# Mutating a nanobody against a nuclear transport factor 2 family protein

The target was a nuclear transport factor 2 family protein: MASCVGATGVLTALLDDWQQAFNSHRPADVAALFSEDALFQGISPQLGREPQEIIEYYSNVPPDATARAEVIAAVPLGDGIVHGFADVAFTAPGRDVHRVRLSIVAEQVAQKWLIRQYHAATHQ

The starting binder was a nanobody, numbered here sequentially along its chain: EVKLVESGGGLVQPGGSLRLSCAASGFSLYLYSMGWYRQTPGKQRDLVADIDVYGNTKYGDSVKGRFTISRDNTKNTVYLQMNSLKPEDTAVYYCAAANIWTGEYAYWGQGTQVTVSS

However plausible they seem, all structures and binding effects below were computed, not measured.

## Round 1: Ile100Val

For binding to the target, Ile100Val in the binder's CDR3 was predicted to be neutral. Valine, one carbon shorter than isoleucine, still rested against target Ile43, and binder Val53 picked up a contact with target Ser44. The smaller hydrophobic side chain apparently served about as well. The starting design remained the parent, the best design so far and the basis for the next mutation.

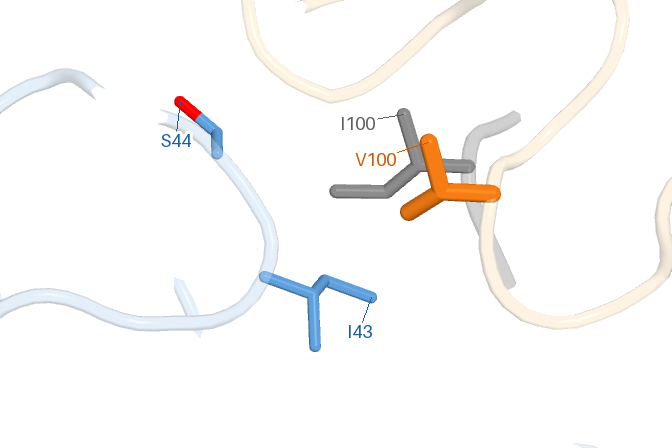
Ile100Val near target Ile43 and Ser44, with the old side chain in gray, the new one in orange and target residues in blue. Throughout, dashed lines are the polar contacts of just the one model drawn; the text goes by what most predictions agree on, which may be fewer bonds.

## Round 2: Ile100Leu

Summed up in a word, the prediction for Ile100Leu was neutral. Leucine, which branches farther from the backbone, kept the contact with target Ile43 and also reached Ser44, while binder Thr102 lost touch with target Pro62. The position seemed tolerant of different aliphatic shapes, and the parent stayed the same.

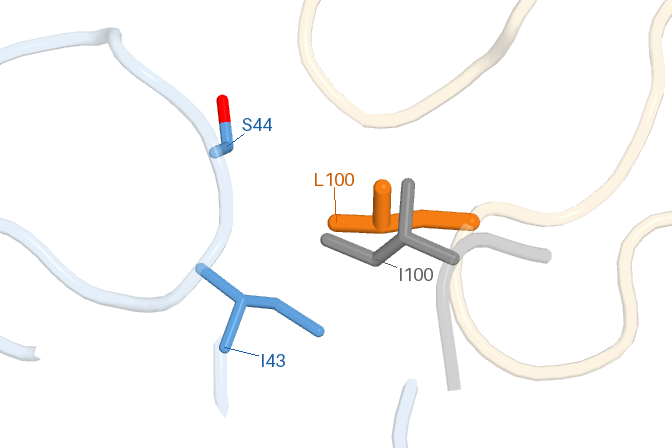
Ile100Leu with target Ile43 and Ser44.

## Round 3: Thr102Ile

Predicted affinity following Thr102Ile turned out higher. In CDR3, threonine had lain against target Pro62 and Arg95, whereas isoleucine met Ala65, Ala92 and Arg95. A larger side chain without a hydroxyl plausibly suited the alanine methyl groups and the hydrocarbon stem of the arginine.

Other contacts shifted too. Binder Ile100 reached target Tyr57 and made a backbone hydrogen bond to target His98, and binder Tyr54 met target Ser44. In exchange, binder Tyr30 and Tyr54 lost hydrogen bonds to target Ser44 and Ile43, respectively, and binder Val53 left target Pro45. The variant became the parent.

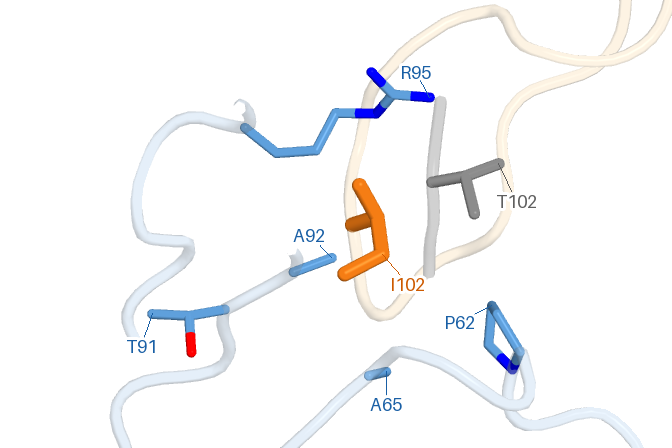
Thr102Ile among target Pro62, Ala65, Thr91, Ala92 and Arg95.

## Round 4: Ala106Asp

In the Ala106Asp variant, the binder's modelled hold on the target was stronger. Alanine at this CDR3 position had made no lasting contact, but aspartate formed a salt bridge with target Arg95. Pairing opposite charges was the likeliest source of the gain. In addition, binder Ile102 extended its contacts to target Phe90 and Thr91, and binder Val53 returned to target Pro45. The mutation was carried forward.

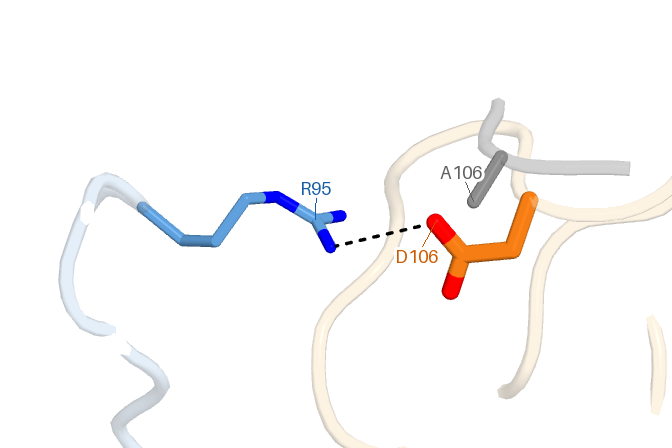
Ala106Asp with target Arg95.

## Round 5: Gly103Pro

For predicted binding, Gly103Pro was beneficial. The CDR3 glycine had no consistent partner, while the proline ring leaned against target His98. Binder Ser28 and Tyr32 gained hydrogen bonds to target Asn60, and binder Asp106 settled against target Arg95. Glycine is the most flexible residue and proline the most restricted, so the mutation may also have steadied the loop in a shape suited to binding. This variant became the parent.

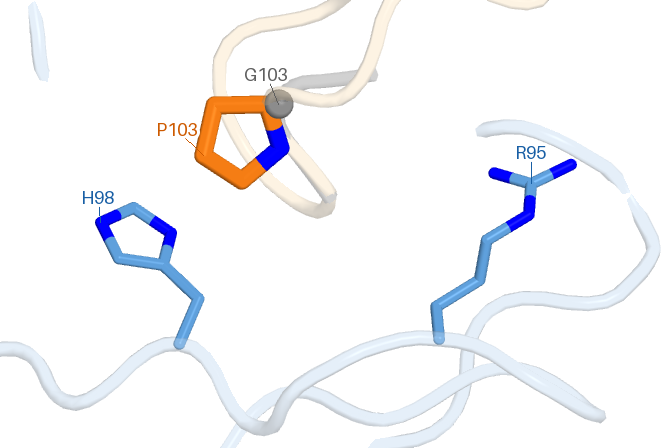
Gly103Pro beside target Arg95 and His98.

## Round 6: Pro103Tyr

Put briefly, the prediction for Pro103Tyr was much worse. Tyrosine still touched target His98, and the only bond lost was from binder Tyr32 to the backbone of target Asn60. Those contacts hardly explained so large a drop. Losing proline's restraint on the loop, or having to accommodate a bulky ring, may have been responsible. The parent kept Pro103.

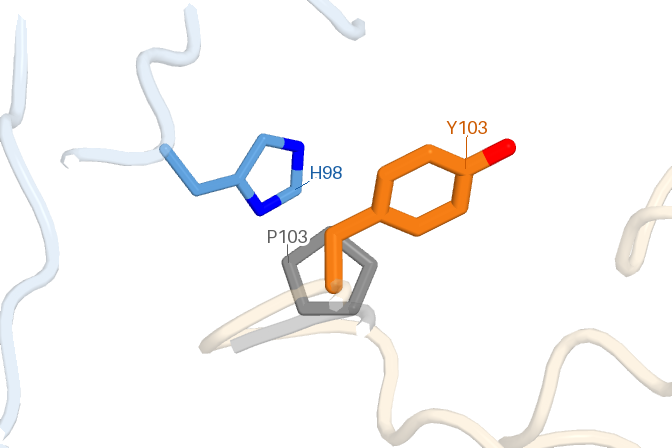
Pro103Tyr with target His98.

## Round 7: Tyr30Asn/Tyr32Ser/Tyr54Met

Computed affinity following Tyr30Asn/Tyr32Ser/Tyr54Met came out lower. In the binder's CDR1, Asn30 preserved the contact with target Gln46, but Ser32 lost the tyrosine's hydrogen bond to the backbone of target Asn60. In CDR2, Met54 stayed against target Pro45 and gave up Ser44.

Binder Ser28, though not mutated, also lost hydrogen bonds to target Glu56 and Asn60. Removing the aromatic rings may have loosened CDR1, but no single mutation could be blamed. None was kept.

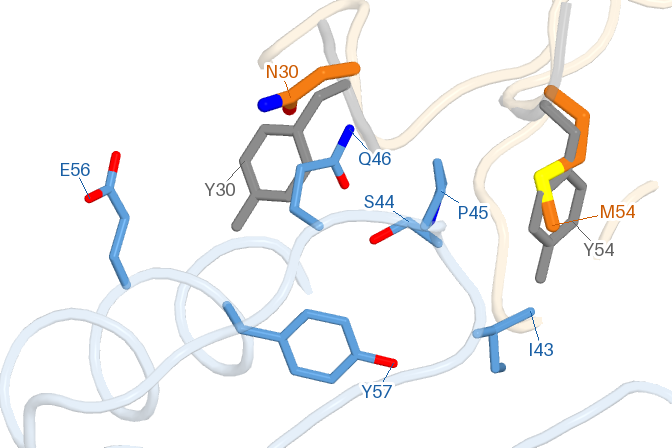
Tyr30Asn and Tyr54Met with target Ile43, Ser44, Pro45, Gln46, Glu56 and Tyr57.

## Round 8: Trp101Phe

With Trp101Phe, the binder's predicted grip was essentially unchanged. The CDR3 tryptophan had nestled among target Phe22, Tyr57, Asn60, Val61, Pro62 and Phe90, with its backbone hydrogen-bonded to target His98. Phenylalanine retained all of this and added target Tyr58, suggesting that this largely hydrophobic pocket accepted either aromatic side chain.

Binder Asn99 replaced Tyr32 in bonding to the backbone of target Asn60, and binder Asp106 sat less snugly against target Arg95. The parent was retained.

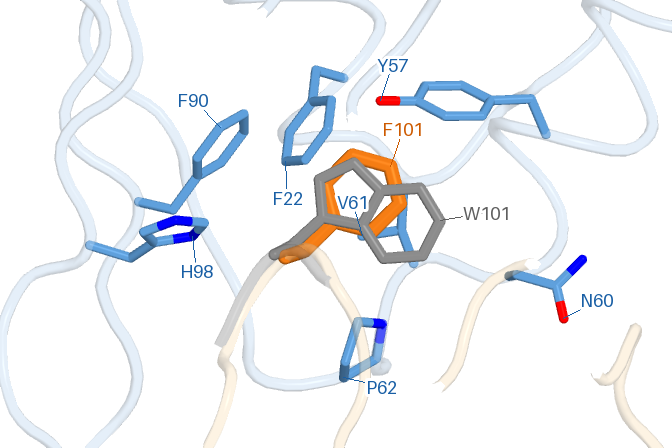
Trp101Phe among target Phe22, Tyr57, Asn60, Val61, Pro62, Phe90 and His98.

## Round 9: Lys58Asn

As far as computed binding went, Lys58Asn was neutral. Neither residue at this position in the binder's CDR2 made a lasting contact with the target, which probably explained why removing the positive charge mattered so little. The mutation was not carried forward.

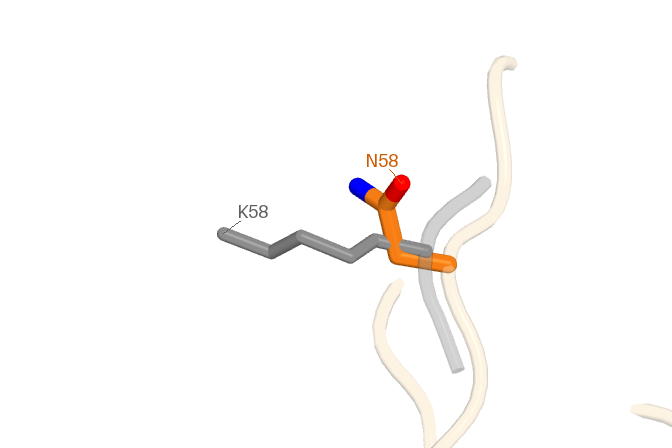
Lys58Asn, with no target residue close enough to be drawn.

## Round 10: Tyr32Asp

The short verdict on Tyr32Asp was a far worse prediction. Aspartate lost the tyrosine's hydrogen bond to the backbone of target Asn60 and found no new partner. Nearby in CDR1, binder Ser28 lost its hydrogen bonds to target Glu56 and Asn60. New contacts from binder Tyr30 to target Asn60 and from binder Trp101 to target Tyr58 did not compensate.

The Tyr32 bond had also vanished in round 8 without a penalty, so the likelier cause was a wider disturbance of CDR1 when a short, charged side chain replaced the ring. The parent stood.

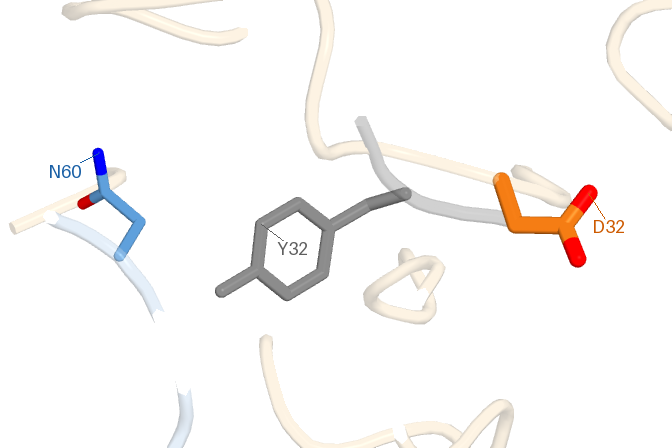
Tyr32Asp with target Asn60.

## Round 11: Ser28Thr/Leu29Phe/Trp101Phe

Modelled affinity after Ser28Thr/Leu29Phe/Trp101Phe turned out higher. In the binder's CDR1, Thr28 kept serine's hydrogen bonds to target Glu56 and Asn60 and, being a methyl group larger, also pressed against Glu56. Binder position 29 had no persistent target contact as either leucine or phenylalanine.

Binder Phe101 again added target Tyr58, with the same shifts at binder Tyr32, Asn99 and Asp106 as in round 8. Because Trp101Phe alone had been neutral, the gain probably involved one or both CDR1 mutations, though their roles could not be separated. All three entered the parent.

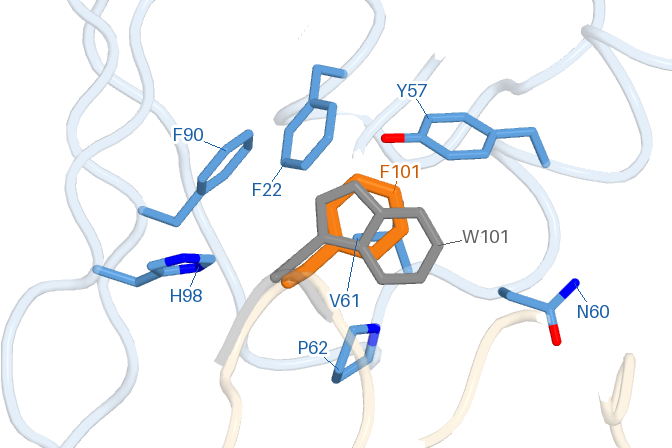
Trp101Phe with target Phe22, Tyr57, Asn60, Val61, Pro62, Phe90 and His98.

## Round 12: Ile100Asp

In the Ile100Asp variant, the binder's hold was predicted to be far weaker. Aspartate kept the backbone hydrogen bond to target His98 and still touched Ile43, but no longer reached Tyr57. Binder Tyr54 also left target Ser44, moving its hydrogen bond to the backbone of target Ile43. Since valine and leucine had been tolerated in the starting design, the likely problem was the cost of stripping water from a charge in hydrophobic surroundings. The parent kept Ile100.

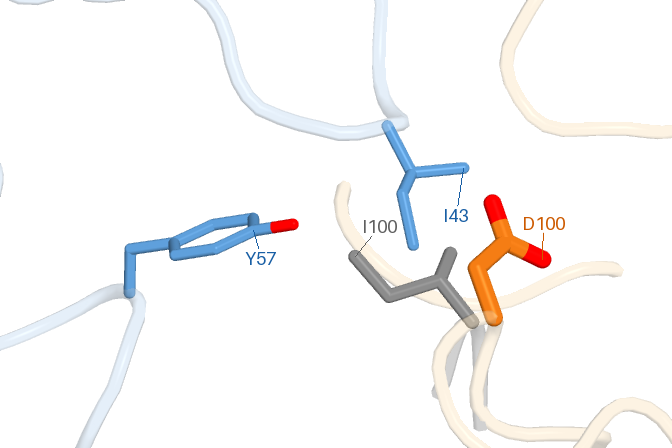
Ile100Asp beside target Ile43 and Tyr57.

## Round 13: Glu104Ile

For binding to the target, Glu104Ile was computed to be neutral. The CDR3 glutamate had lain along target Arg95, forming a salt bridge with it and a hydrogen bond to the backbone of target Asp96. It had also been close to that aspartate's negative charge. Isoleucine kept only the nonpolar contact with Arg95, so lost attraction and relieved repulsion may have cancelled out. The parent was unchanged.

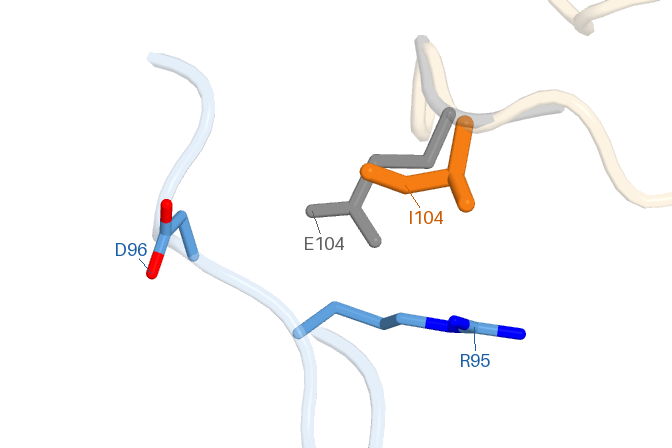
Glu104Ile with target Arg95 and Asp96.

## Round 14: Pro103Asn

In a word, predicted binding with Pro103Asn was worse. Asparagine maintained the contact with target His98, but the neighbouring binder Ile102 lost target Phe90 and Thr91. Glycine, tyrosine and asparagine had now all fared worse than proline, which suggested that its effect on loop shape mattered more than simply touching His98. Proline stayed.

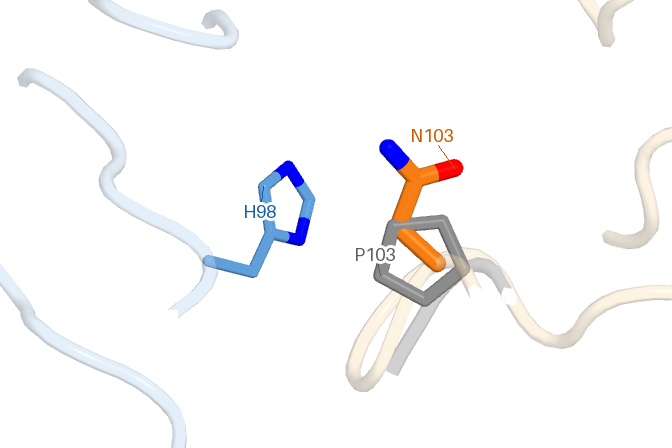
Pro103Asn with target His98.

## Round 15: Tyr30Ser

Expected affinity following Tyr30Ser was about the same. The CDR1 tyrosine had rested against target Gln46, while serine only grazed target Ser44 and Gln46. The ring apparently contributed little at this spot, despite making contact. The mutation was not adopted.

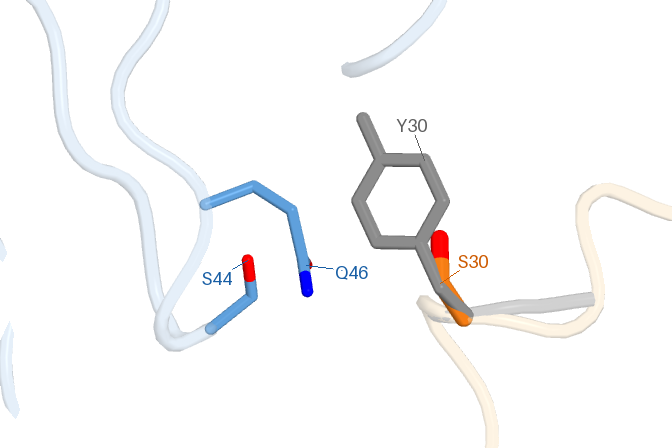
Tyr30Ser near target Ser44 and Gln46.

## Round 16: Asn56Ile

In the Asn56Ile variant, the binder's computed hold was essentially unchanged. This CDR2 position did not consistently engage the target before or after, so the added hydrophobic surface presumably had nothing to bury itself against. The parent remained as it was.

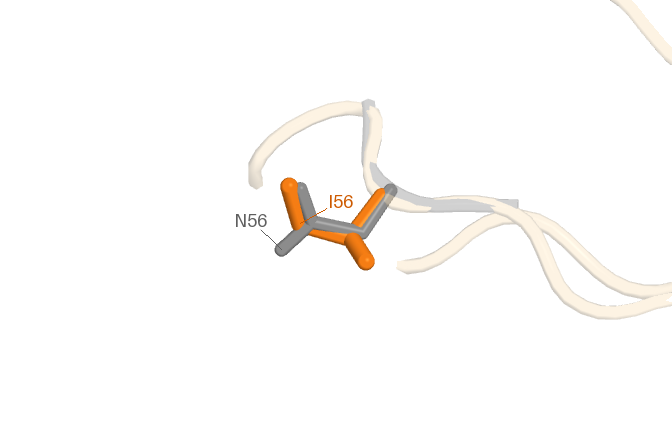
Asn56Ile, with no target residue near enough to be shown.

## Round 17: Tyr30Val/Tyr32Asp/Ile102Arg

For predicted binding, Tyr30Val/Tyr32Asp/Ile102Arg was severely detrimental. In the parent, binder Tyr30 had touched target Gln46, binder Tyr32 had brushed target Asn60, and binder Ile102 had fitted among target Ala65, Phe90, Thr91, Ala92 and Arg95. The variant could not be placed reliably on the target, so its contacts were unknown.

Tyr32Asp had already been damaging alone, and arginine could have brought a positive charge into a mostly nonpolar patch beside target Arg95. The share of each mutation remained uncertain, and none was kept.

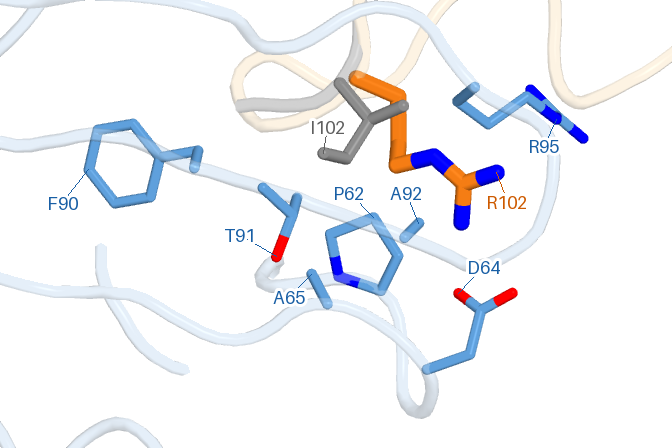
Ile102Arg, with the variant laid onto the parent's pose, among target Pro62, Asp64, Ala65, Phe90, Thr91, Ala92 and Arg95.

## The best design and what the target favored

The best design was the parent established in round 11. It carried Ser28Thr/Leu29Phe/Trp101Phe/Thr102Ile/Gly103Pro/Ala106Asp, had a confidently modelled interface and was predicted to bind far better than the starting nanobody.

Its sequence was: EVKLVESGGGLVQPGGSLRLSCAASGFTFYLYSMGWYRQTPGKQRDLVADIDVYGNTKYGDSVKGRFTISRDNTKNTVYLQMNSLKPEDTAVYYCAAANIFIPEYDYWGQGTQVTVSS

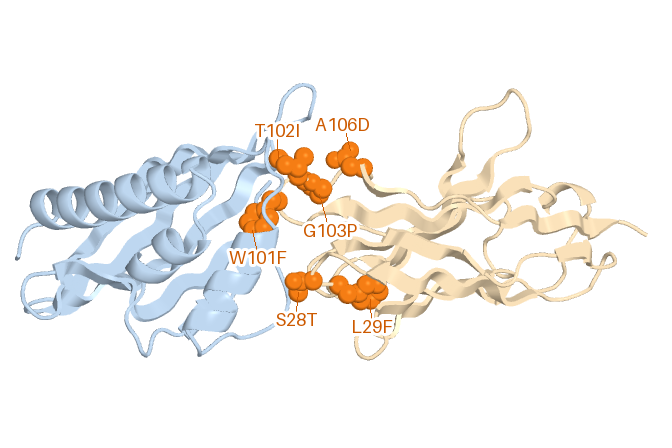
The whole final complex, with the target in pale blue, the binder in pale orange and side chains that differ from the start as orange spheres.

The predictions favored an interface carried mainly by the binder's CDR3. Position 100 suited an aliphatic side chain against target Ile43 and Tyr57, and position 101 took either phenylalanine or tryptophan in the pocket around target Phe22, Tyr57 and Phe90. Isoleucine was preferred over threonine at 102, and proline over every alternative tried at 103. Aspartate at 106 usefully paired with target Arg95, whereas the charge at binder position 104, close to target Asp96, was dispensable.

In CDR1, the favored designs had a small hydroxyl-bearing residue at 28, hydrogen-bonded to target Glu56 and Asn60, and retained tyrosine at 32. Binder Leu31 lay against target Tyr57 and Asn60, binder Asn99 bonded to the Asn60 backbone, and binder Val53 and Tyr54 covered target Pro45, although none of these was mutated alone. The single mutations at binder positions 30, 56 and 58 made little difference.

The predictions argued against aspartate at binder position 32 or 100, against replacing Pro103 and, less certainly, against arginine at 102.